A nanobody against a bacterial HEPN domain-containing protein

The target is a bacterial HEPN domain-containing protein, or possibly one domain of it. Its site spans helices and adjoining loops, where hydrophobic side chains lie among serines and basic residues.

Target sequence: MPANLLIVKAKRFIQSANVLEKDGDYDSAASRLYYAMFFIAQVLLDTKSIAYSSHKAVISGFGQHFVKTGEFDPRFHRALISGFGRRQLGDYAVESGLQRSDIEAMRKDVEAFLASAQEWVKQAS

Starting nanobody: QWQLVESGGGLVQAGGSLRLSCTASGFTVSDFFNGWYRQTAGNEREWVAWIVEEDFPAYADSVKGRFTISRDNAKNTVYLQMNSLKPEDTAVYYCAAYDDDGDDDDDVLYWGQGTPVTVSS

The two are predicted to dock like this:
């Protein structure tokens, strides 16, 4: 998927998460925020000519190529991993125990990640 | 024949410590993302920790600073060191191993059978 479409999709997922949070559907909001970060990480990897589509490869690749290099704050790698961990609950738990404060913290991380990624993309072009 | 077997659960007083172990057979833990979840009363299961590369962990806010996930690849075992335990940490703890092969539709998630932890006040 083209990198500019992935950024548009990430922004749409953040908006969808805001709606779901207001509706009290914290599981769905967390899933949207995780996928927003997943798409952002894919965009970053694409700027280094790396195309991954699996959760494991994208999460590990972002860590290896952007965090261990010092180019991105480890905060964003931790946010991606925590979002991934919460996504796994959708198939295996009746309720996740997520609260509004969890979603608010995730959103702050995702918005910061998006802003940093957009700045990176500007400078890489 | 894959298997994850948890051990180390039990009864402990608030402020105490426990170390949970999760030993894999039929696959190599280092090929997987490894994590811990817990299920409290009311059928809620929550994510506790993941270790995605040998030395890069992430934690739920409720356990950050108190719990440490680690891995011993030679023993094919994942650990959860739980310090400064609180009554709200009372749960059945499940270890998990995740892999995929390039597509979300082809992922696999293995679960253990759980080890109960009770923290008394």
């Amino acid at each position: 998927m083209p990198a500019n479409l992935l950024i548009v999709k990430a922004k749409r997922f953040i908006q969808s998460a805001n709606v779901l949070e207001k509706d009290g559907d914290y599981d769905s909001a967390a899933s949207r925020l995780y996928y927003a970060m997943f798409f952002i990480a894919q965009v970053l990897l694409d700027t280094k000519s790396i195309a991954y589509s699996s959760h494991k490869a994208v999460i590990s690749g972002f860590g290896q190529h952007f965090v261990k290099t010092g180019e991105f704050d480890p905060r964003f790698h931790r946010a991606l991993i925590s979002g991934f961990g919460r996504r796994q609950l959708g198939d295996y738990a009746v309720e996740s125990g997520l609260q509004r404060s969890d979603i608010e913290a995730m959103r702050k991380d995702v918005e910061a990640f998006l802003a940093s990624a957009q700045e990176w993309v500007k400078q890489a072009s | 024949q894959w298997q994850l077997v948890e051990s180390g659960g039990g009864l402990v007083q608030a402020g105490g410590s426990l170390r949970l172990s999760c030993t894999a057979s039929g696959f190599t833990v280092s090929d997987f993302f490894n994590g811990w979840y817990r299920q409290t009363a009311g059928n809620e299961r929550e994510w506790v920790a993941w270790i995605v590369e040998e030395d890069f962990p992430a934690y739920a806010d409720s356990v950050k600073g108190r719990f440490t996930i680690s891995r011993d690849n030679a023993k094919n075992t994942v650990y959860l060191q739980m310090n400064s335990l609180k009554p709200e940490d009372t749960a059945v703890y499940y270890c998990a191993a995740y892999d995929d092969d390039g597509d979300d539709d082809d992922d696999v998630l293995y679960w253990g059978q759980g080890t109960p932890v009770t923290v008394s006040s």

Both chains are numbered sequentially, without an antibody numbering scheme. All structures and outcomes come from computed predictions, not measurements. Each mutant is compared with the parent sequence, the best design up to that point.

The first mutant has tryptophan in place of both Asp31 and Tyr98, and glutamine in place of Gly102. Tyr98 rests against target His55, Phe84 and Gln88, while the backbones of Asp31 and Gly102 hydrogen-bond to target Lys56 and Ser53, respectively. Predicted affinity falls sharply. No reliable binding arrangement emerges, so contacts cannot explain the loss, though the added bulk may fit poorly.

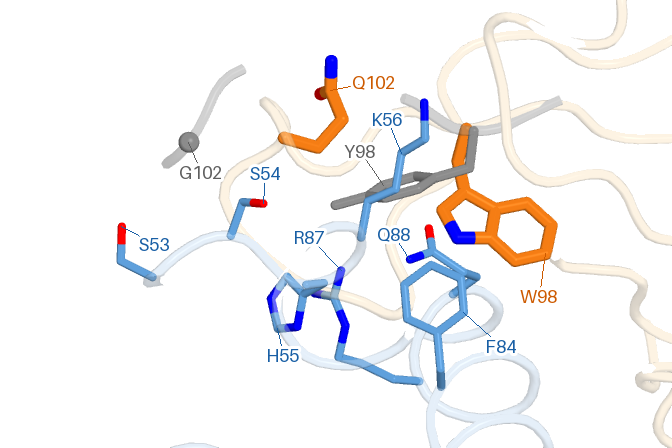
Tryptophan at 98 and glutamine at 102, overlaid on the parent pose near target Ser53, His55 and Phe84, with old side chains gray, new ones orange and target residues blue. The close-ups each come from a single predicted structure, whose polar contacts are dashed; the discussion ignores those that don't recur across predictions.

The next mutant has aspartate in place of Glu53, and glutamate in place of both Gly102 and Asp107. Gly102 makes its backbone bond, while Glu53 only grazes target Ser60 and Gln64, and Asp107 target Arg87. Predicted affinity is much higher, and this becomes the parent sequence. Glu102, in CDR3, hydrogen-bonds to the backbone and side chains of target Ser53 and Ser54 and lies against target Tyr52 and Ala57. Asp53 forms a salt bridge with target Lys68, and Glu107 with target Arg87. Better-placed carboxylates probably explain the gain, although their shares cannot be separated.

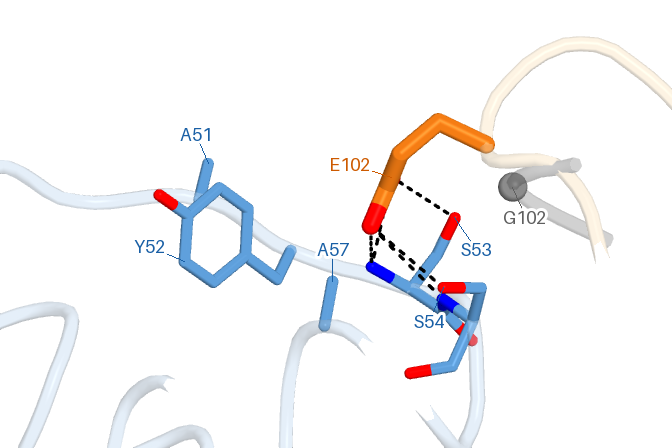
Glutamate in place of Gly102, beside target Tyr52, Ser53 and Ser54.

Leucine is then tried in place of both Phe33, which touches target Lys56, Ile59 and Phe84, and Phe56, which covers target Gly63, Val67, Lys68 and His77. The mutant is predicted to bind far more weakly. Leu33 loses target Ile59 and Leu56 loses target Val67, suggesting that at least one of these positions needs the breadth of a ring as well as hydrophobicity.

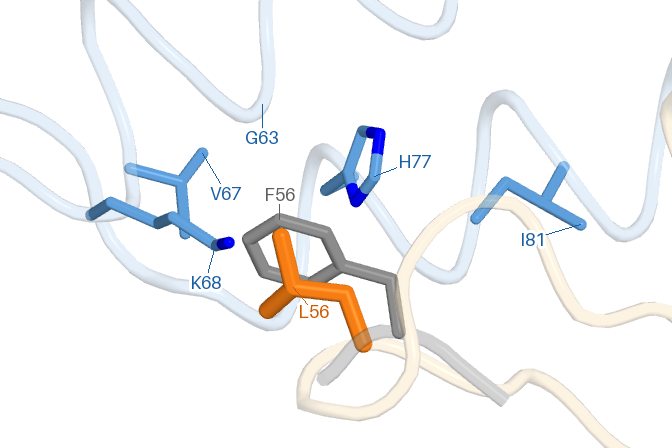
Leucine in place of Phe56, near target Gly63, Val67, Lys68 and His77.

Another mutant has glycine in place of Asp53, glutamate in place of Asp55 and aspartate in place of Glu102. Both original aspartates pair with target Lys68, and Glu102 holds the target's serine loop. Predicted binding is essentially unchanged, and the parent sequence stays. Gly53 makes no lasting contact, but Glu55 keeps a salt bridge and Asp102 retains most of the loop bonds. Either acid apparently serves at 102, and the bridge from 53 seems dispensable.

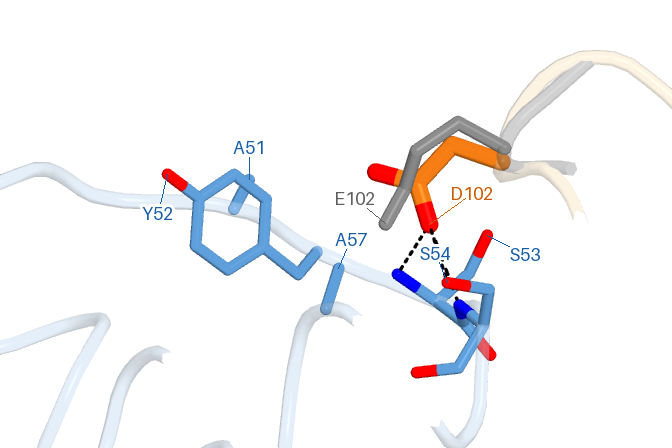
Aspartate in place of Glu102, with target Tyr52, Ser53 and Ser54.

Next come aspartate in place of Phe56, alanine in place of Tyr98 and arginine in place of Glu102. The original residues meet the target around Val67, Phe84 and Ser53, respectively. Predicted affinity is much lower. The nanobody shifts, Asp56 scarcely reaches the target, and Ala98 keeps only target Phe84. Arg102 lies along the loop without bonding to the serine hydroxyls. Lost aromatic surface and reversed charge may both contribute.

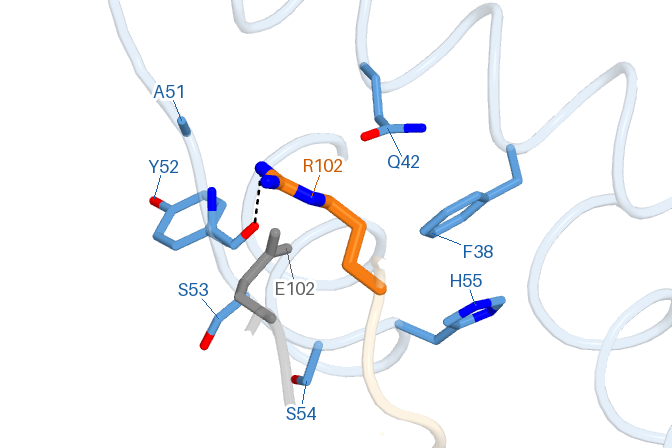
Arginine in place of Glu102 near target Phe38, Gln42 and Tyr52, with the parent overlaid on the new pose.

The following mutant carries alanine in place of Pro57, which brushes target Arg78, and asparagine in place of Asp104, which has no stable partner. It outperforms the parent sequence in silico and replaces it. Neither new residue gains a contact, although binder Ala58 now rests on target Arg78 and binder Asp53 loses its salt bridge. The contacts offer no clear explanation.

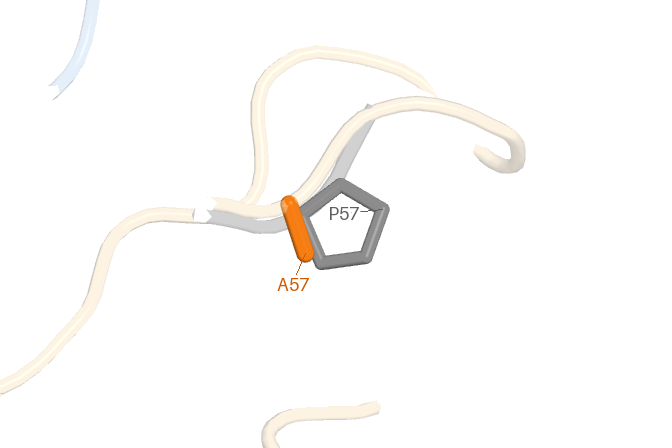
Alanine in place of Pro57 in the nanobody.

Glutamate in place of Asp55 is combined with arginine in place of Asp100 and valine in place of Glu102. Asp55 pairs with target Lys68, Asp100 hydrogen-bonds to target Ser54 and the backbone of target His55 and Lys56, and Glu102 engages the adjacent loop. Predicted binding is reduced. In a shifted pose, Glu55 hardly meets the lysine, Arg100 reaches target Phe84 and Gln88, and Val102 hydrogen-bonds only through its backbone. Carboxylates suit the exposed amides where a helix begins, as one does at target His55, and the replacements probably cannot fill that role.

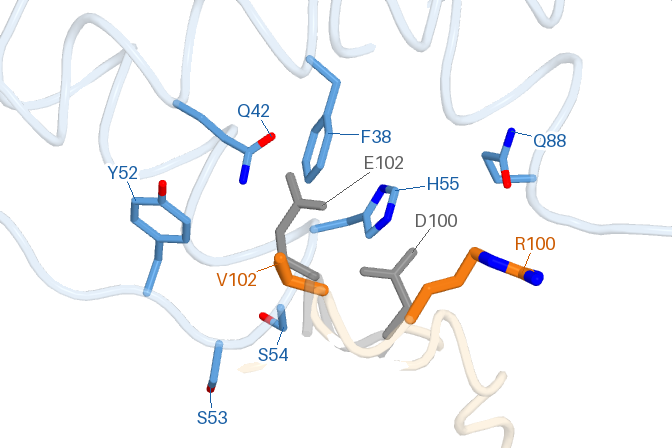
Valine at 102 and arginine at 100 near target Ser53, Ser54, His55 and Gln88, with the parent overlaid on the new pose.

The next changes are isoleucine in place of Val52, tyrosine in place of Asp53 and aspartate in place of Glu107. Val52 sits against target Ile59 and Ile81, Asp53 skims target Ser60, and Glu107 pairs with target Arg87. Predicted affinity falls steeply. The complex cannot be placed with confidence, so crowding in CDR2 and shorter reach at 107 are only possible causes.

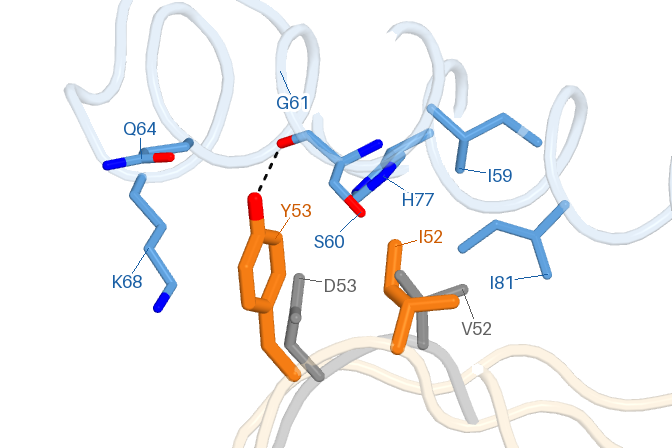
Isoleucine at 52 and tyrosine at 53, near target Ile59, Ser60, Gln64 and Ile81.

Glycine in place of Glu102, the serine loop's partner, is paired with asparagine in place of Leu109, which lightly touches target Gln88. This mutant underperforms by a wide margin in silico. Neither new residue holds a contact, and the salt bridge to target Arg87 passes from binder Glu107 to Asp106. Losing the loop hydrogen bonds is a likely cause.

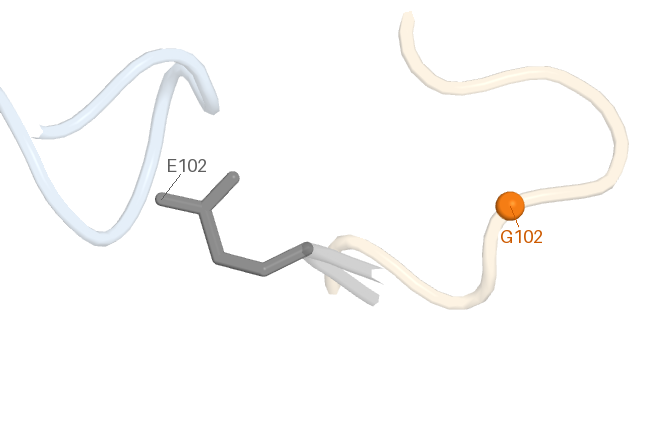
Glycine in place of Glu102, with the parent overlaid on the new pose.

A related mutant has proline in place of Ala57, glycine in place of Glu102 and valine in place of Leu109. Of the original residues, only Glu102 engages the target closely. Predicted affinity is lower. Val109 gains contact with target Leu89, Pro57 remains peripheral, and Gly102 merely grazes the serines. The new packing apparently does not offset undoing the earlier changes at 57 and 102.

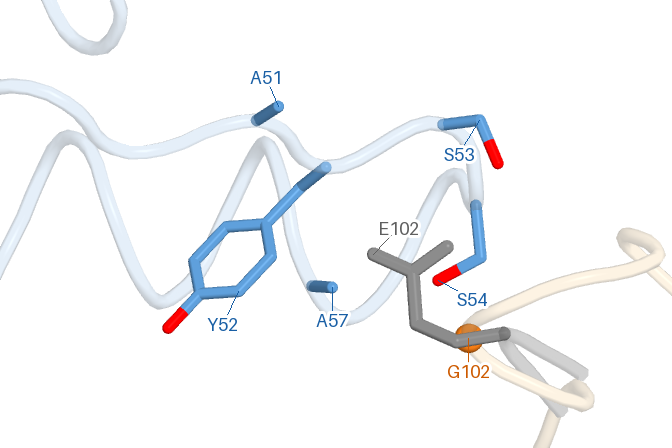
Glycine in place of Glu102, beside target Tyr52, Ser53 and Ser54.

Further along CDR3, glycine is put in place of Asp105, threonine in place of Val108 and asparagine in place of Leu109. Asp105 brushes target Ser53, Leu109 brushes target Gln88, and Val108 has no regular partner. Predicted affinity rises, and these changes enter the parent sequence. Asn109 hydrogen-bonds to target Gln88, while the other two make no lasting contact. The pairing of amides may help, but it seems to depend on context, since it is absent when Asn109 accompanies Gly102.

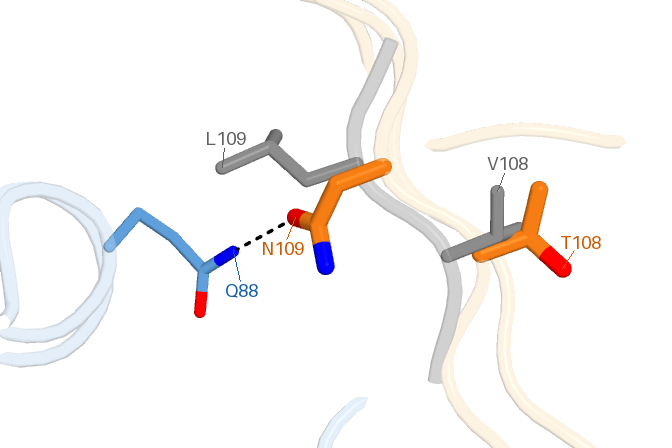
Asparagine at 109 and threonine at 108, with target Gln88.

Another mutant has glutamate in place of both Asp55 and Asp106, and glycine in place of Asp99. Asp55 pairs with target Lys68 and Asp99 with target Lys56, while Asp106 is unengaged. Predicted affinity is about the same, and the changes are not kept. Glu55 preserves its salt bridge, Glu106 stays free and Gly99 only skims the lysine, which suggests that the bridge from 99 is not essential.

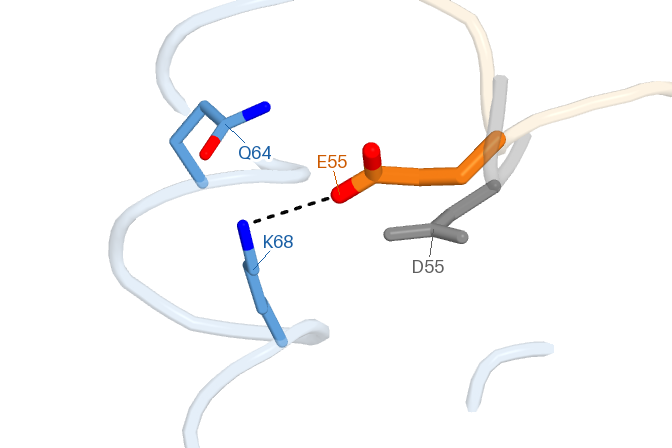
Glutamate in place of Asp55, near target Gln64 and Lys68.

Aspartate in place of Tyr98 is then combined with tyrosine in place of Asp99. This swaps the ring lying on target His55, Phe84 and Gln88 with the acid paired to target Lys56. Predicted binding is greatly reduced, and no dependable pose is found. Since glycine appears tolerated at 99, losing the ring at 98 is the likelier cause, though bulk at 99 could also matter.

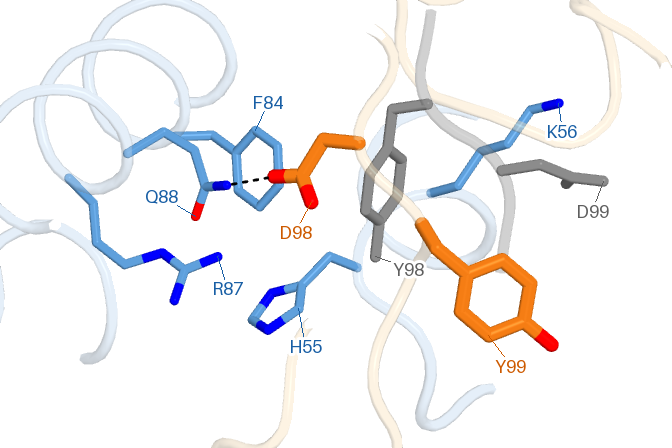
Aspartate at 98 and tyrosine at 99, near target His55, Lys56, Phe84 and Gln88.

Asparagine in place of Tyr98 and glycine in place of Glu102 alter the same ring and the acid on the serine loop. The mutant is predicted to bind much more weakly. Its placement is too uncertain to show contacts, but the result agrees with the other mutants that lack either group.

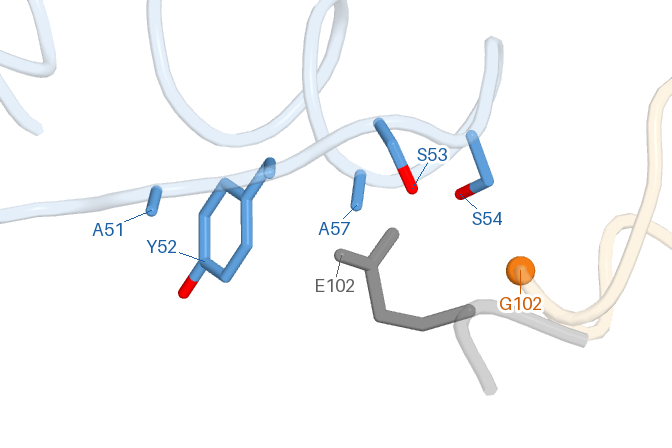
Glycine in place of Glu102, overlaid on the parent pose near target Tyr52, Ser53 and Ser54.

Isoleucine in place of Trp50 is tested with aspartate in place of Glu107. Trp50 covers target Ile81 and Phe84, and Glu107 pairs with target Arg87. Predicted affinity is far lower. Ile50 reaches only target Ile81 and Asp107 loses the salt bridge, so both side chains are probably too short.

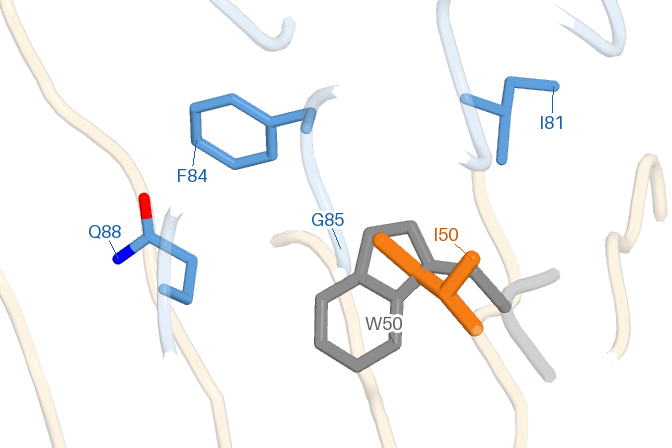
Isoleucine in place of Trp50, near target Ile81, Phe84 and Gly85.

The best design overall is the mutant that introduces Gly105, Thr108 and Asn109 and inherits Asp53, Ala57, Glu102, Asn104 and Glu107. Its interface is confidently modelled, and it is predicted to bind far more tightly than the starting nanobody.

Final sequence: QWQLVESGGGLVQAGGSLRLSCTASGFTVSDFFNGWYRQTAGNEREWVAWIVDEDFAAYADSVKGRFTISRDNAKNTVYLQMNSLKPEDTAVYYCAAYDDDEDNGDETNYWGQGTPVTVSS

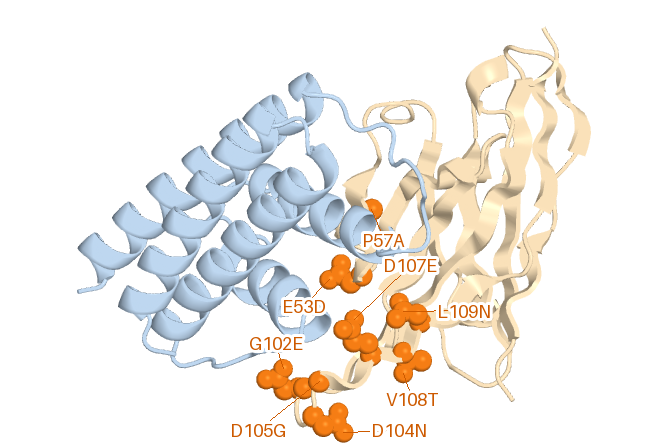
The final complex, with the target pale blue, the nanobody pale orange and side chains that differ from the start as orange spheres.

The predictions favor a binder with an aromatic core and an acidic rim. Phe33, Trp50 and Tyr98 surround target Phe84, while Phe56 covers the patch around target Val67. Framework Tyr37, Trp47 and Trp111 extend the interface but are untested. At the rim, the favored residues are Asp100 and either acid at 102, facing the target from Ser53 to Lys56, and a glutamate at 107 long enough to reach target Arg87. Either acid at 55 can pair with target Lys68, and Asn109 can bond to target Gln88, whereas salt bridges from 53 and 99 appear optional. Because the changes come in groups, these assignments remain inferences. The predictions argue against shrinking the aromatic residues, shortening Glu107, or giving up the carboxylates at 100 and 102.